The surface that this binder covered on the bacterial [ribosomal protein bS18]-alanine N-acetyltransferase was built from strands, neighbouring loops and part of a helix. It offered aromatic rings and valines to pack against, interspersed with acidic and basic side chains. The binder was a helical miniprotein of 94 residues.

Target sequence: MMNYQLREATIADLDGIMNVEIQSFSLPWSREAFYNEFVKNHFARYFVIVDQEKIIGYCGVWLVVDEAHITNIAILPEYRGQKLGELLLSSIMDYSIQQGAKSMTLEVRVSNIIAQSLYKKLGFFEGGIRKNYYTDNQEDALVMWVNL

Starting binder sequence: MSEEFKRELKELKDIILEIMQAAKDLHQEVSNKEAKEYLKASARNLEDAHMLIEAVLYAKEEETQRASLEDAMGFLKEAAADGERAVEILEEEQ

Computed backbone of the complex, before any changes:
């Protein structure tokens, strides 16, 4: 079996994170945007899953006061179906607890039932709707949150 | 969108982070429960504004950019109102 390493990202991981980003999203963040998350945004933390030296997934979180907010979570398409998103999110929940967070929130497309089911499995519940949140197709976001 | 406007939006993102840090610092210093909740709400609204301004910078379509900017401005206004309410509460305690 392959041994995947989960660890906090550093700026050295930027190219690998960009590779996951451009394969995962129709409107990917730029390299500059991620660079600024590492050097300017003191609230942000990023985590990667690595297959040997290849970055195969990442997740970002903002830790503000005692609340954590997941910004993005992505796994390379060829690595999906192995519960790696669940592993990433669970690990970031544990990290957020260690950092003093008492709650965690995220947004998810109302149409993304698979992701919603995963979040409910991890204890998230529905907290409201943000209308027209996703700018590519004006889809509503379901806001979900969990007590940590 | 012009290069000048892009620079202004990037500067705004930096300013938002500074204000979020100030709200966090004040939240740690004050004891009034109601004021602390407004400071936390202000920081959350600032986070949402920051994320939407990021979307404006990288959206491909002008309609999407305008909609995201409008939403971001709404969050900024709510954050300012939350901050003002927190300050009012703290001043009334004196």
């Amino acid at each position: 079996m392959m041994n995947y390493q989960l660890r906090e990202a550093t700026i050295a991981d930027l190219d690998g994170i960009m590779n996951v980003e451009i394969q995962s999203f129709s409107l990917p963040w730029s390299r500059e945007a991620f660079y600024n998350e590492f050097v300017k945004n003191h609230f942000a933390r990023y985590f990667v899953i690595v297959d040997q030296e290849k970055i195969i997934g990442y997740c970002g979180v903002w830790l503000v006061v005692d609340e954590a907010h997941i910004t993005n979570i992505a796994i390379l398409p060829e690595y999906r179906g192995q519960k790696l998103g669940e592993l990433l999110l669970s690990s970031i929940m544990d990290y957020s607890i260690q950092q003093g967070a008492k709650s965690m929130t995220l947004e998810v497309r109302v149409s993304n039932i698979i992701a919603q089911s995963l979040y409910k499995k991890l204890g998230f519940f529905e907290g409201g709707i943000r209308k027209n949140y996703y700018t590519d197709n004006q889809e509503d976001a379901l806001v979900m949150w969990v007590n940590l | 969108m012009s290069e000048e406007f892009k620079r202004e939006l990037k500067e705004l993102k930096d300013i938002i982070l500074e204000i979020m840090q100030a709200a966090k610092d004040l939240h740690q210093e004050v004891s009034n429960k109601e004021a602390k909740e407004y400071l936390k709400a202000s920081a959350r609204n600032l986070e949402d504004a920051h994320m939407l301004i990021e979307a404006v910078l990288y959206a491909k379509e002008e309609e999407t950019q305008r909609a995201s900017l409008e939403d971001a401005m709404g969050f900024l206004k709510e954050a300012a109102a939350d901050g003002e309410r927190a300050v009012e509460i703290l001043e009334e305690e004196q």

At the outset, the binder's first helix lay against target Phe43, Trp62, Val64 and Val65. Its second helix ran from target Asp66 and Glu67, past Trp62 and His69, to Trp29. The following loop met target Leu27, and the third helix reached target Thr135.

All structures and binding effects described here were inferred by computation, and none was observed in an experiment. Each step made one or more replacements in the parent sequence, meaning the best design up to that point.

The first step changed Arg44 to Gly in the binder's second helix, and was predicted to leave a poorer binder than the parent sequence. The arginine had formed a salt bridge with target Glu67, although it also sat near the like charge of target Arg130. With glycine, the complex could not be modelled reliably. Losing the bridge and placing a very flexible residue within a helix were both plausible causes. Arg44 was retained.

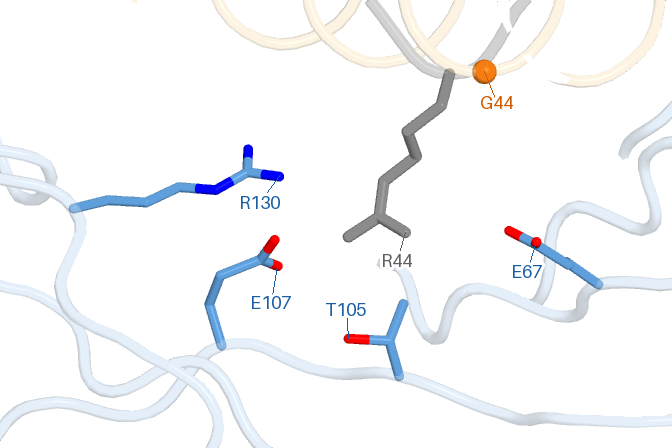
Binder Arg44 to Gly, with the old side chain in gray, the new residue in orange, and target residues including Glu67, Glu107 and Arg130 in blue. The close-ups each come from a single predicted structure, whose polar contacts are dashed; a bond that most other predictions lack is treated as absent in the text.

Changing Thr64 to Val in the binder's third helix was expected to lower affinity for the target. Threonine had rested against target Thr135 and hydrogen-bonded to its backbone, whereas the variant had no dependable placement on the target. Valine has nearly the same shape but carries a methyl in place of the hydroxyl, which suggested that the hydrogen bond mattered. The replacement was dropped.

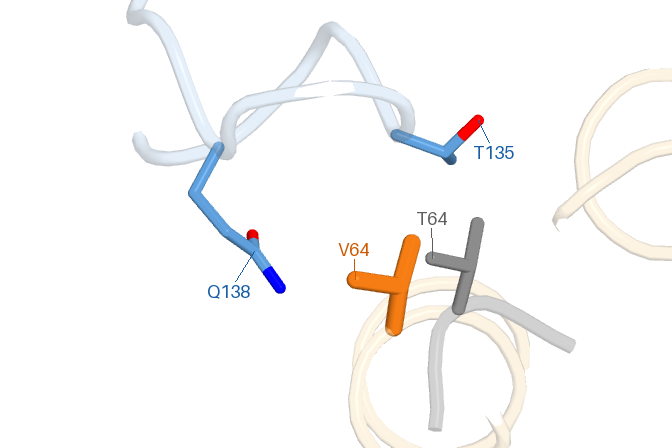
Binder Thr64 to Val, beside target Thr135 and Gln138.

With Lys10 to Gln in the binder's first helix, predicted binding stayed about level. A salt bridge to target Glu32 gave way to a glancing contact with target Asn36, and elsewhere binder Met51 lost its packing against target Trp62 and Thr71. The bridge apparently contributed little, as can happen when water competes for charged groups. The parent sequence kept its lysine.

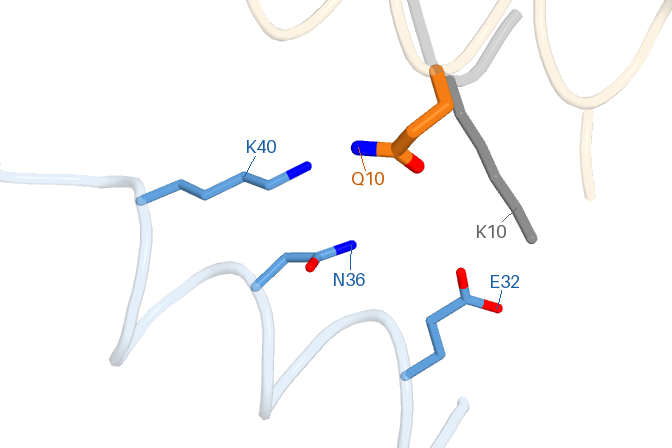
Binder Lys10 to Gln, with target Glu32, Asn36 and Lys40.

Against the parent sequence, Tyr58 to Arg, at the end of the binder's second helix, was predicted to make a far better binder. Tyrosine had packed and hydrogen-bonded at target Ser30. Arginine instead lay against target Trp29 and donated a hydrogen bond to the backbone of target Leu27. Its long side chain ends in a flat, positive group suited to both aromatic rings and backbone carbonyls, a likely reason for the gain. Arg58 was carried forward.

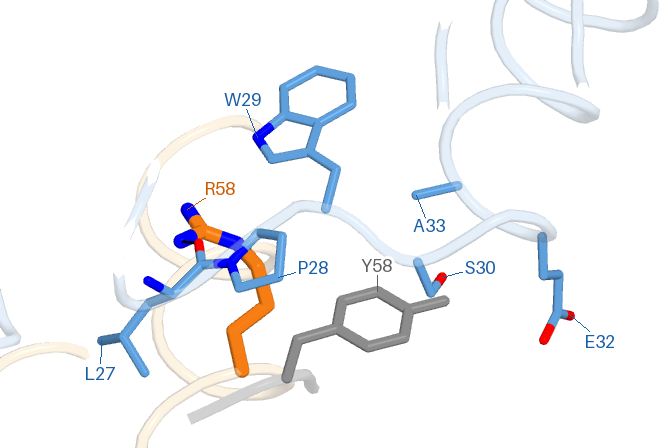
Binder Tyr58 to Arg, among target residues including Leu27, Trp29 and Ser30.

Lys24 to Tyr in the binder's first helix was expected to raise affinity. In the parent sequence, the lysine had leaned on target Phe43, while tyrosine reached both Phe43 and Val65. A broad ring probably covered this nonpolar patch more fully. There were shifts elsewhere too: binder Gln21 left target Phe43, binder Arg44 settled against target Glu67, and like-charge encounters with target Arg130 and Glu107 eased. The benefit may therefore not have been wholly local. Tyr24 entered the parent sequence.

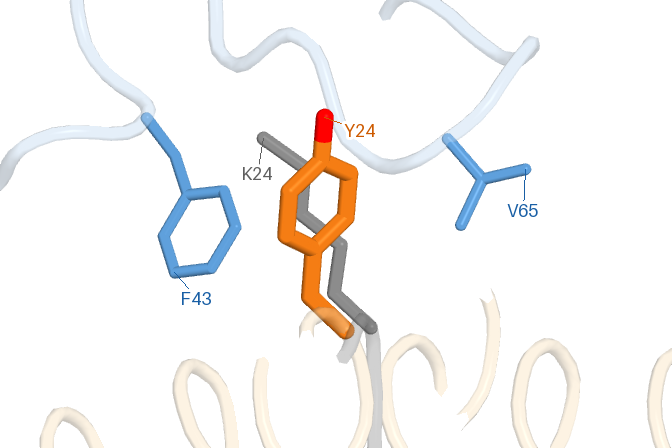
Binder Lys24 to Tyr, next to target Phe43 and Val65.

For Glu47 to Ala in the binder's second helix, computed binding went up. Glutamate had contacted target Trp62 and His69, with a hydrogen bond to the histidine, and alanine kept only the Trp62 contact. Binder Leu52 gained packing with target Tyr133, and binder Lys40 took over from Arg44 in packing against target Glu67. Partly burying a carboxylate may have cost more than its hydrogen bond repaid, and alanine also favors a helix. Ala47 was adopted.

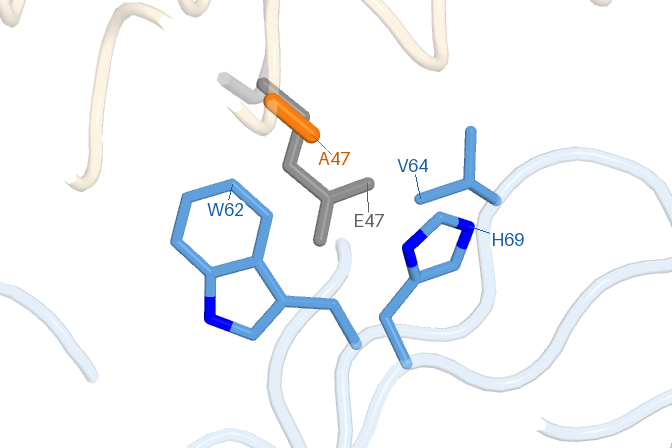
Binder Glu47 to Ala, facing target Trp62, Val64 and His69.

The next step paired Met51 to Arg with Arg58 to His in the binder's second helix, and was predicted to leave the binder about as good as the parent sequence. Methionine had rested on target Trp62 and Thr71. Arg51 formed a salt bridge with target Glu107, met Tyr133 and hydrogen-bonded to the backbone of Ile70 and Thr71. His58 stayed against target Trp29, but bonded to the backbone of Ser30 in place of Leu27. The replacements might have offset each other or both been nearly neutral, and neither was kept.

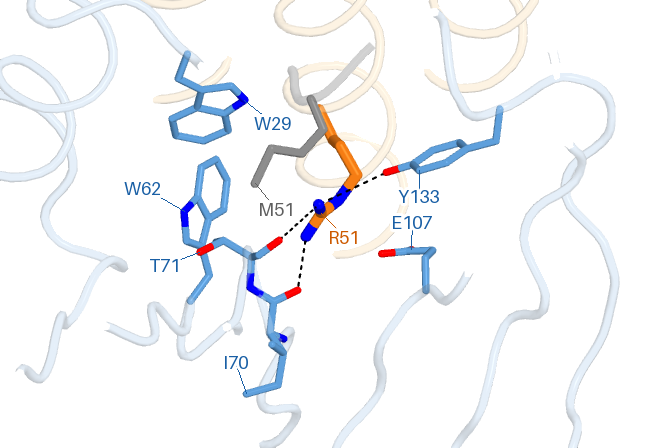
Binder Met51 to Arg, with target residues including Trp62, Thr71, Glu107 and Tyr133.

Together, Tyr24 to Gln in the binder's first helix and Met51 to His in its second were expected to increase affinity. Glutamine preserved the packing with target Phe43 and Val65 and added a hydrogen bond to the Val65 backbone. Histidine kept contact with target Trp62 but not Thr71. Binder Met20 gained target Val64, while binder Leu17 gained target Phe43 and lost target Lys40. The added bond and a better-seated first helix offered a reasonable explanation, though neither replacement was tested alone. Both passed into the parent sequence.

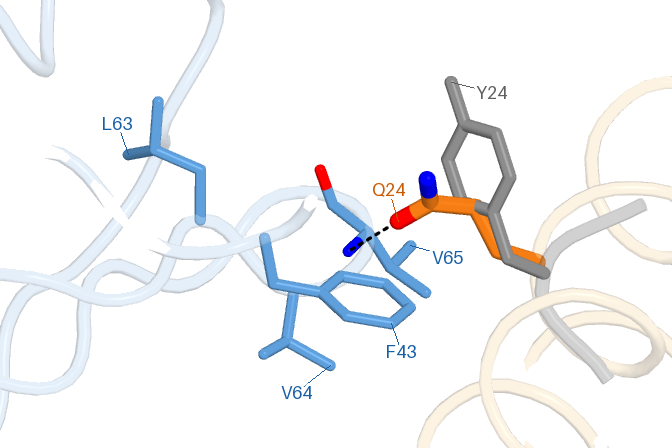
Binder Tyr24 to Gln, alongside target Phe43, Leu63, Val64 and Val65.

When Arg44 to Leu was combined with Ala47 to Trp in the binder's second helix, modelled binding fell sharply. Leucine touched target Val64, Glu67 and His69, but gave up the arginine's salt bridge to Glu67 and its contact with target Trp145. Tryptophan spanned target Trp62 and His69, and binder His51 shifted from Trp62 to target Tyr133. The missing charge, crowding by the large ring, or both could have been responsible. The pair was set aside.

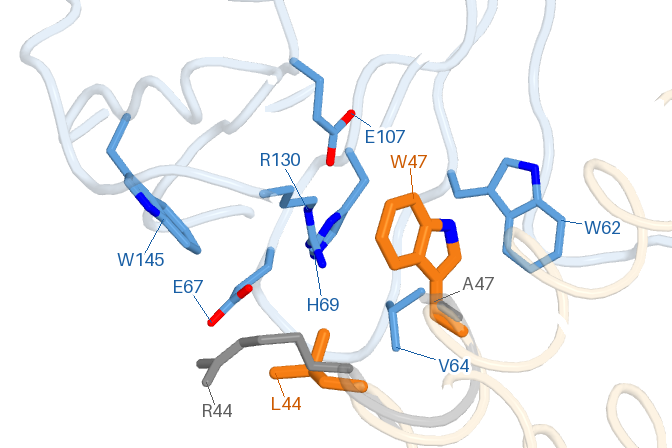
Binder Arg44 to Leu and Ala47 to Trp, with target residues including Trp62, Glu67, His69 and Trp145.

Compared with the parent sequence, Lys60 to Ile, in the loop after the binder's second helix, was predicted to give a far poorer binder. Lysine had lain against target Leu27, whereas isoleucine found no consistent partner, and binder Glu62 met Leu27 instead. The hydrogen bonds from binder Arg58 to target Leu27 and from binder Thr64 to target Gln138 also disappeared. A side chain branched close to the backbone may have reshaped the loop and disturbed the helices on either side. Lys60 stayed.

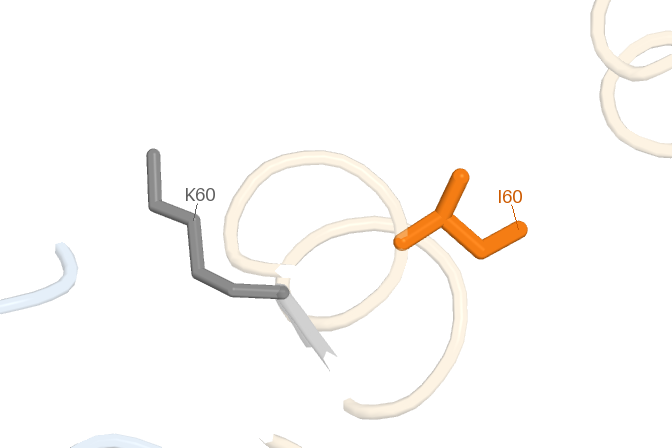
Binder Lys60 to Ile, with the old binder laid onto the new pose and no target residue near enough to be drawn.

His51 to Val in the binder's second helix was expected to leave affinity essentially intact. The histidine's packing against target Trp62 was lost, and valine only grazed target Tyr133. That packing seemed dispensable, perhaps because binder Leu17, Met20, Ala47 and His50 already surrounded the tryptophan. The parent sequence was unchanged.

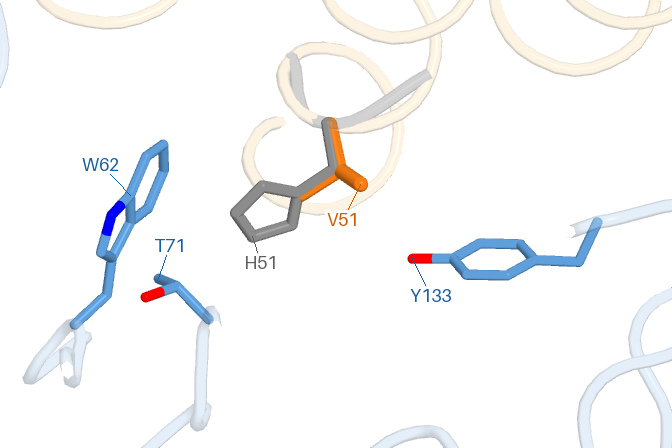
Binder His51 to Val, near target Trp62, Thr71 and Tyr133.

On changing the binder's Lys40 to Asp, also in the second helix, predicted binding dropped steeply. Lysine had formed a salt bridge with target Asp66 while lying along Val65 and Glu67. Aspartate still touched Val65 but brought a negative charge close to Asp66, and binder Leu17 lost target Phe43. Turning attraction into repulsion beside this acidic patch was the most likely cause. The lysine was retained.

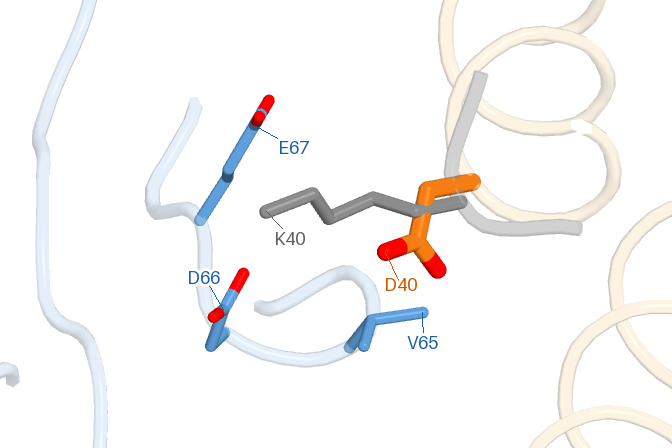
Binder Lys40 to Asp, opposite target Val65, Asp66 and Glu67.

Leu52 to Val, further along the same binder helix, was predicted to give a binder on a par with the parent sequence. Leucine had packed against target Tyr133, which the shorter valine scarcely reached. This suggested that close contact with that ring added little from this position. The replacement was not taken up.

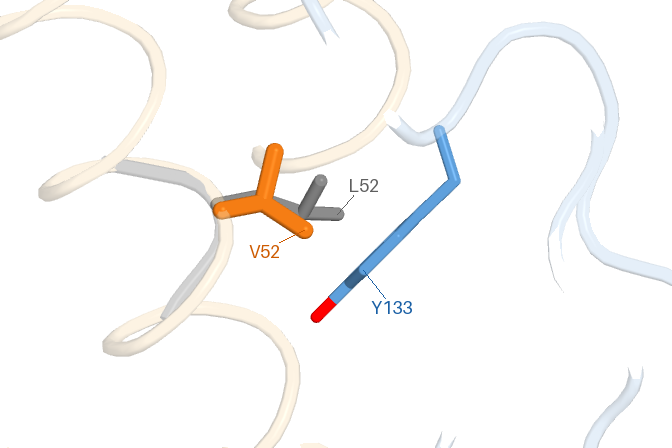
Binder Leu52 to Val, beside target Tyr133.

His51 to Arg in the binder was expected to leave affinity much as it was. In place of the contact with target Trp62, arginine formed a salt bridge with target Glu107, packed against Thr71 and Tyr133, and hydrogen-bonded to Tyr133 and the backbone of Ile70 and Thr71. Such a network can look persuasive, but the cost of immobilizing a long, charged side chain and stripping away its water may have cancelled the return. His51 remained.

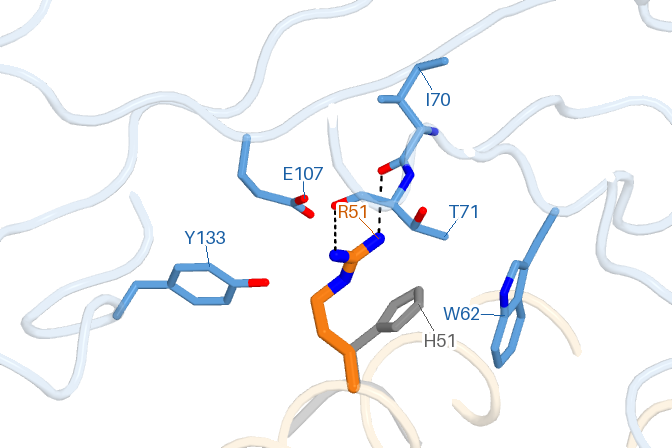
Binder His51 to Arg, with target Trp62, Ile70, Thr71, Glu107 and Tyr133.

With His50 to Val in the binder's second helix, computed binding went down. Both side chains touched target Trp62, and the only contact lost was the packing of binder Asp14 against target Lys40, so the contacts did not clearly explain the result. A flat ring may have fitted the tryptophan better than a short, branched group. The parent sequence kept His50.

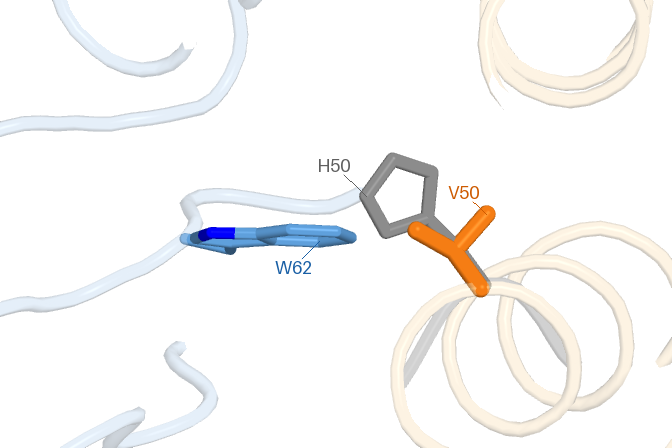
Binder His50 to Val, against target Trp62.

Set against the parent sequence, His51 to Gln was predicted to leave the binder roughly unchanged. Glutamine gave up target Trp62 and merely brushed target Thr71, Glu107 and Tyr133. Since histidine, valine, arginine and glutamine all fared alike, binder position 51 appeared to tolerate very different chemistry. This replacement was not carried forward.

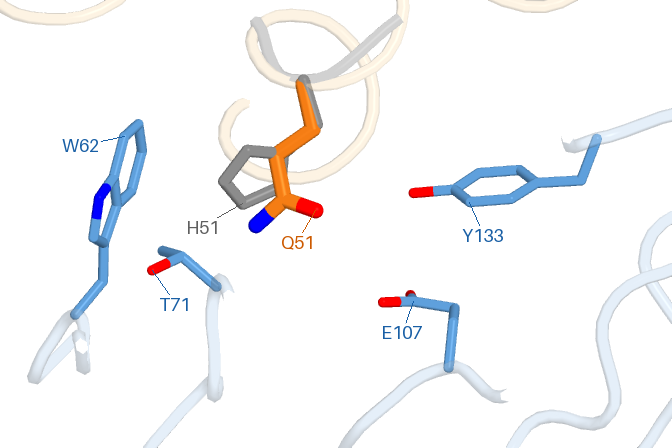
Binder His51 to Gln, among target Trp62, Thr71, Glu107 and Tyr133.

The best design overall was the one formed in the eighth step, and it was predicted to bind far better than the start. It differed from the start by Lys24 to Gln, Glu47 to Ala, Met51 to His and Tyr58 to Arg, and its interface was modelled with confidence.

Final binder sequence: MSEEFKRELKELKDIILEIMQAAQDLHQEVSNKEAKEYLKASARNLADAHHLIEAVLRAKEEETQRASLEDAMGFLKEAAADGERAVEILEEEQ

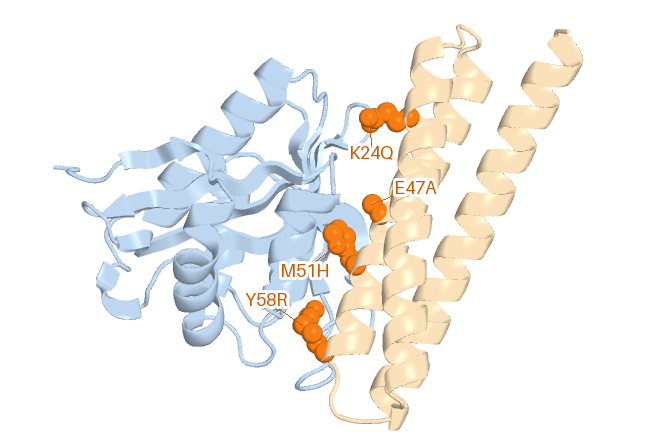
The whole final complex, with the target in pale blue, the binder in pale orange, and side chains that differ from the start as orange spheres.

Taken together, the predictions favored a binder that covered target Phe43, Trp62, Val64 and Val65 with largely uncharged side chains. Binder Leu17 and Met20 supplied nonpolar packing there, although neither was varied. Alanine was preferred to glutamate at binder position 47, and histidine to valine at 50. At 24, tyrosine improved on lysine, and glutamine, which also reached the target backbone, did better still in combination with His51.

Around that patch, the predictions favored positive side chains at binder positions 40 and 44, facing target Asp66 and Glu67, and arginine at 58 to engage target Trp29 and the Leu27 backbone. They also favored keeping the binder's lysine at 60 and its hydrogen-bonding threonine at 64. Binder positions 10, 51 and 52 tolerated the alternatives tried. The choices to avoid, by these predictions, were a negative charge at 40, glycine at 44, leucine at 44 combined with tryptophan at 47, valine at 50 or 64, and isoleucine in the loop at 60.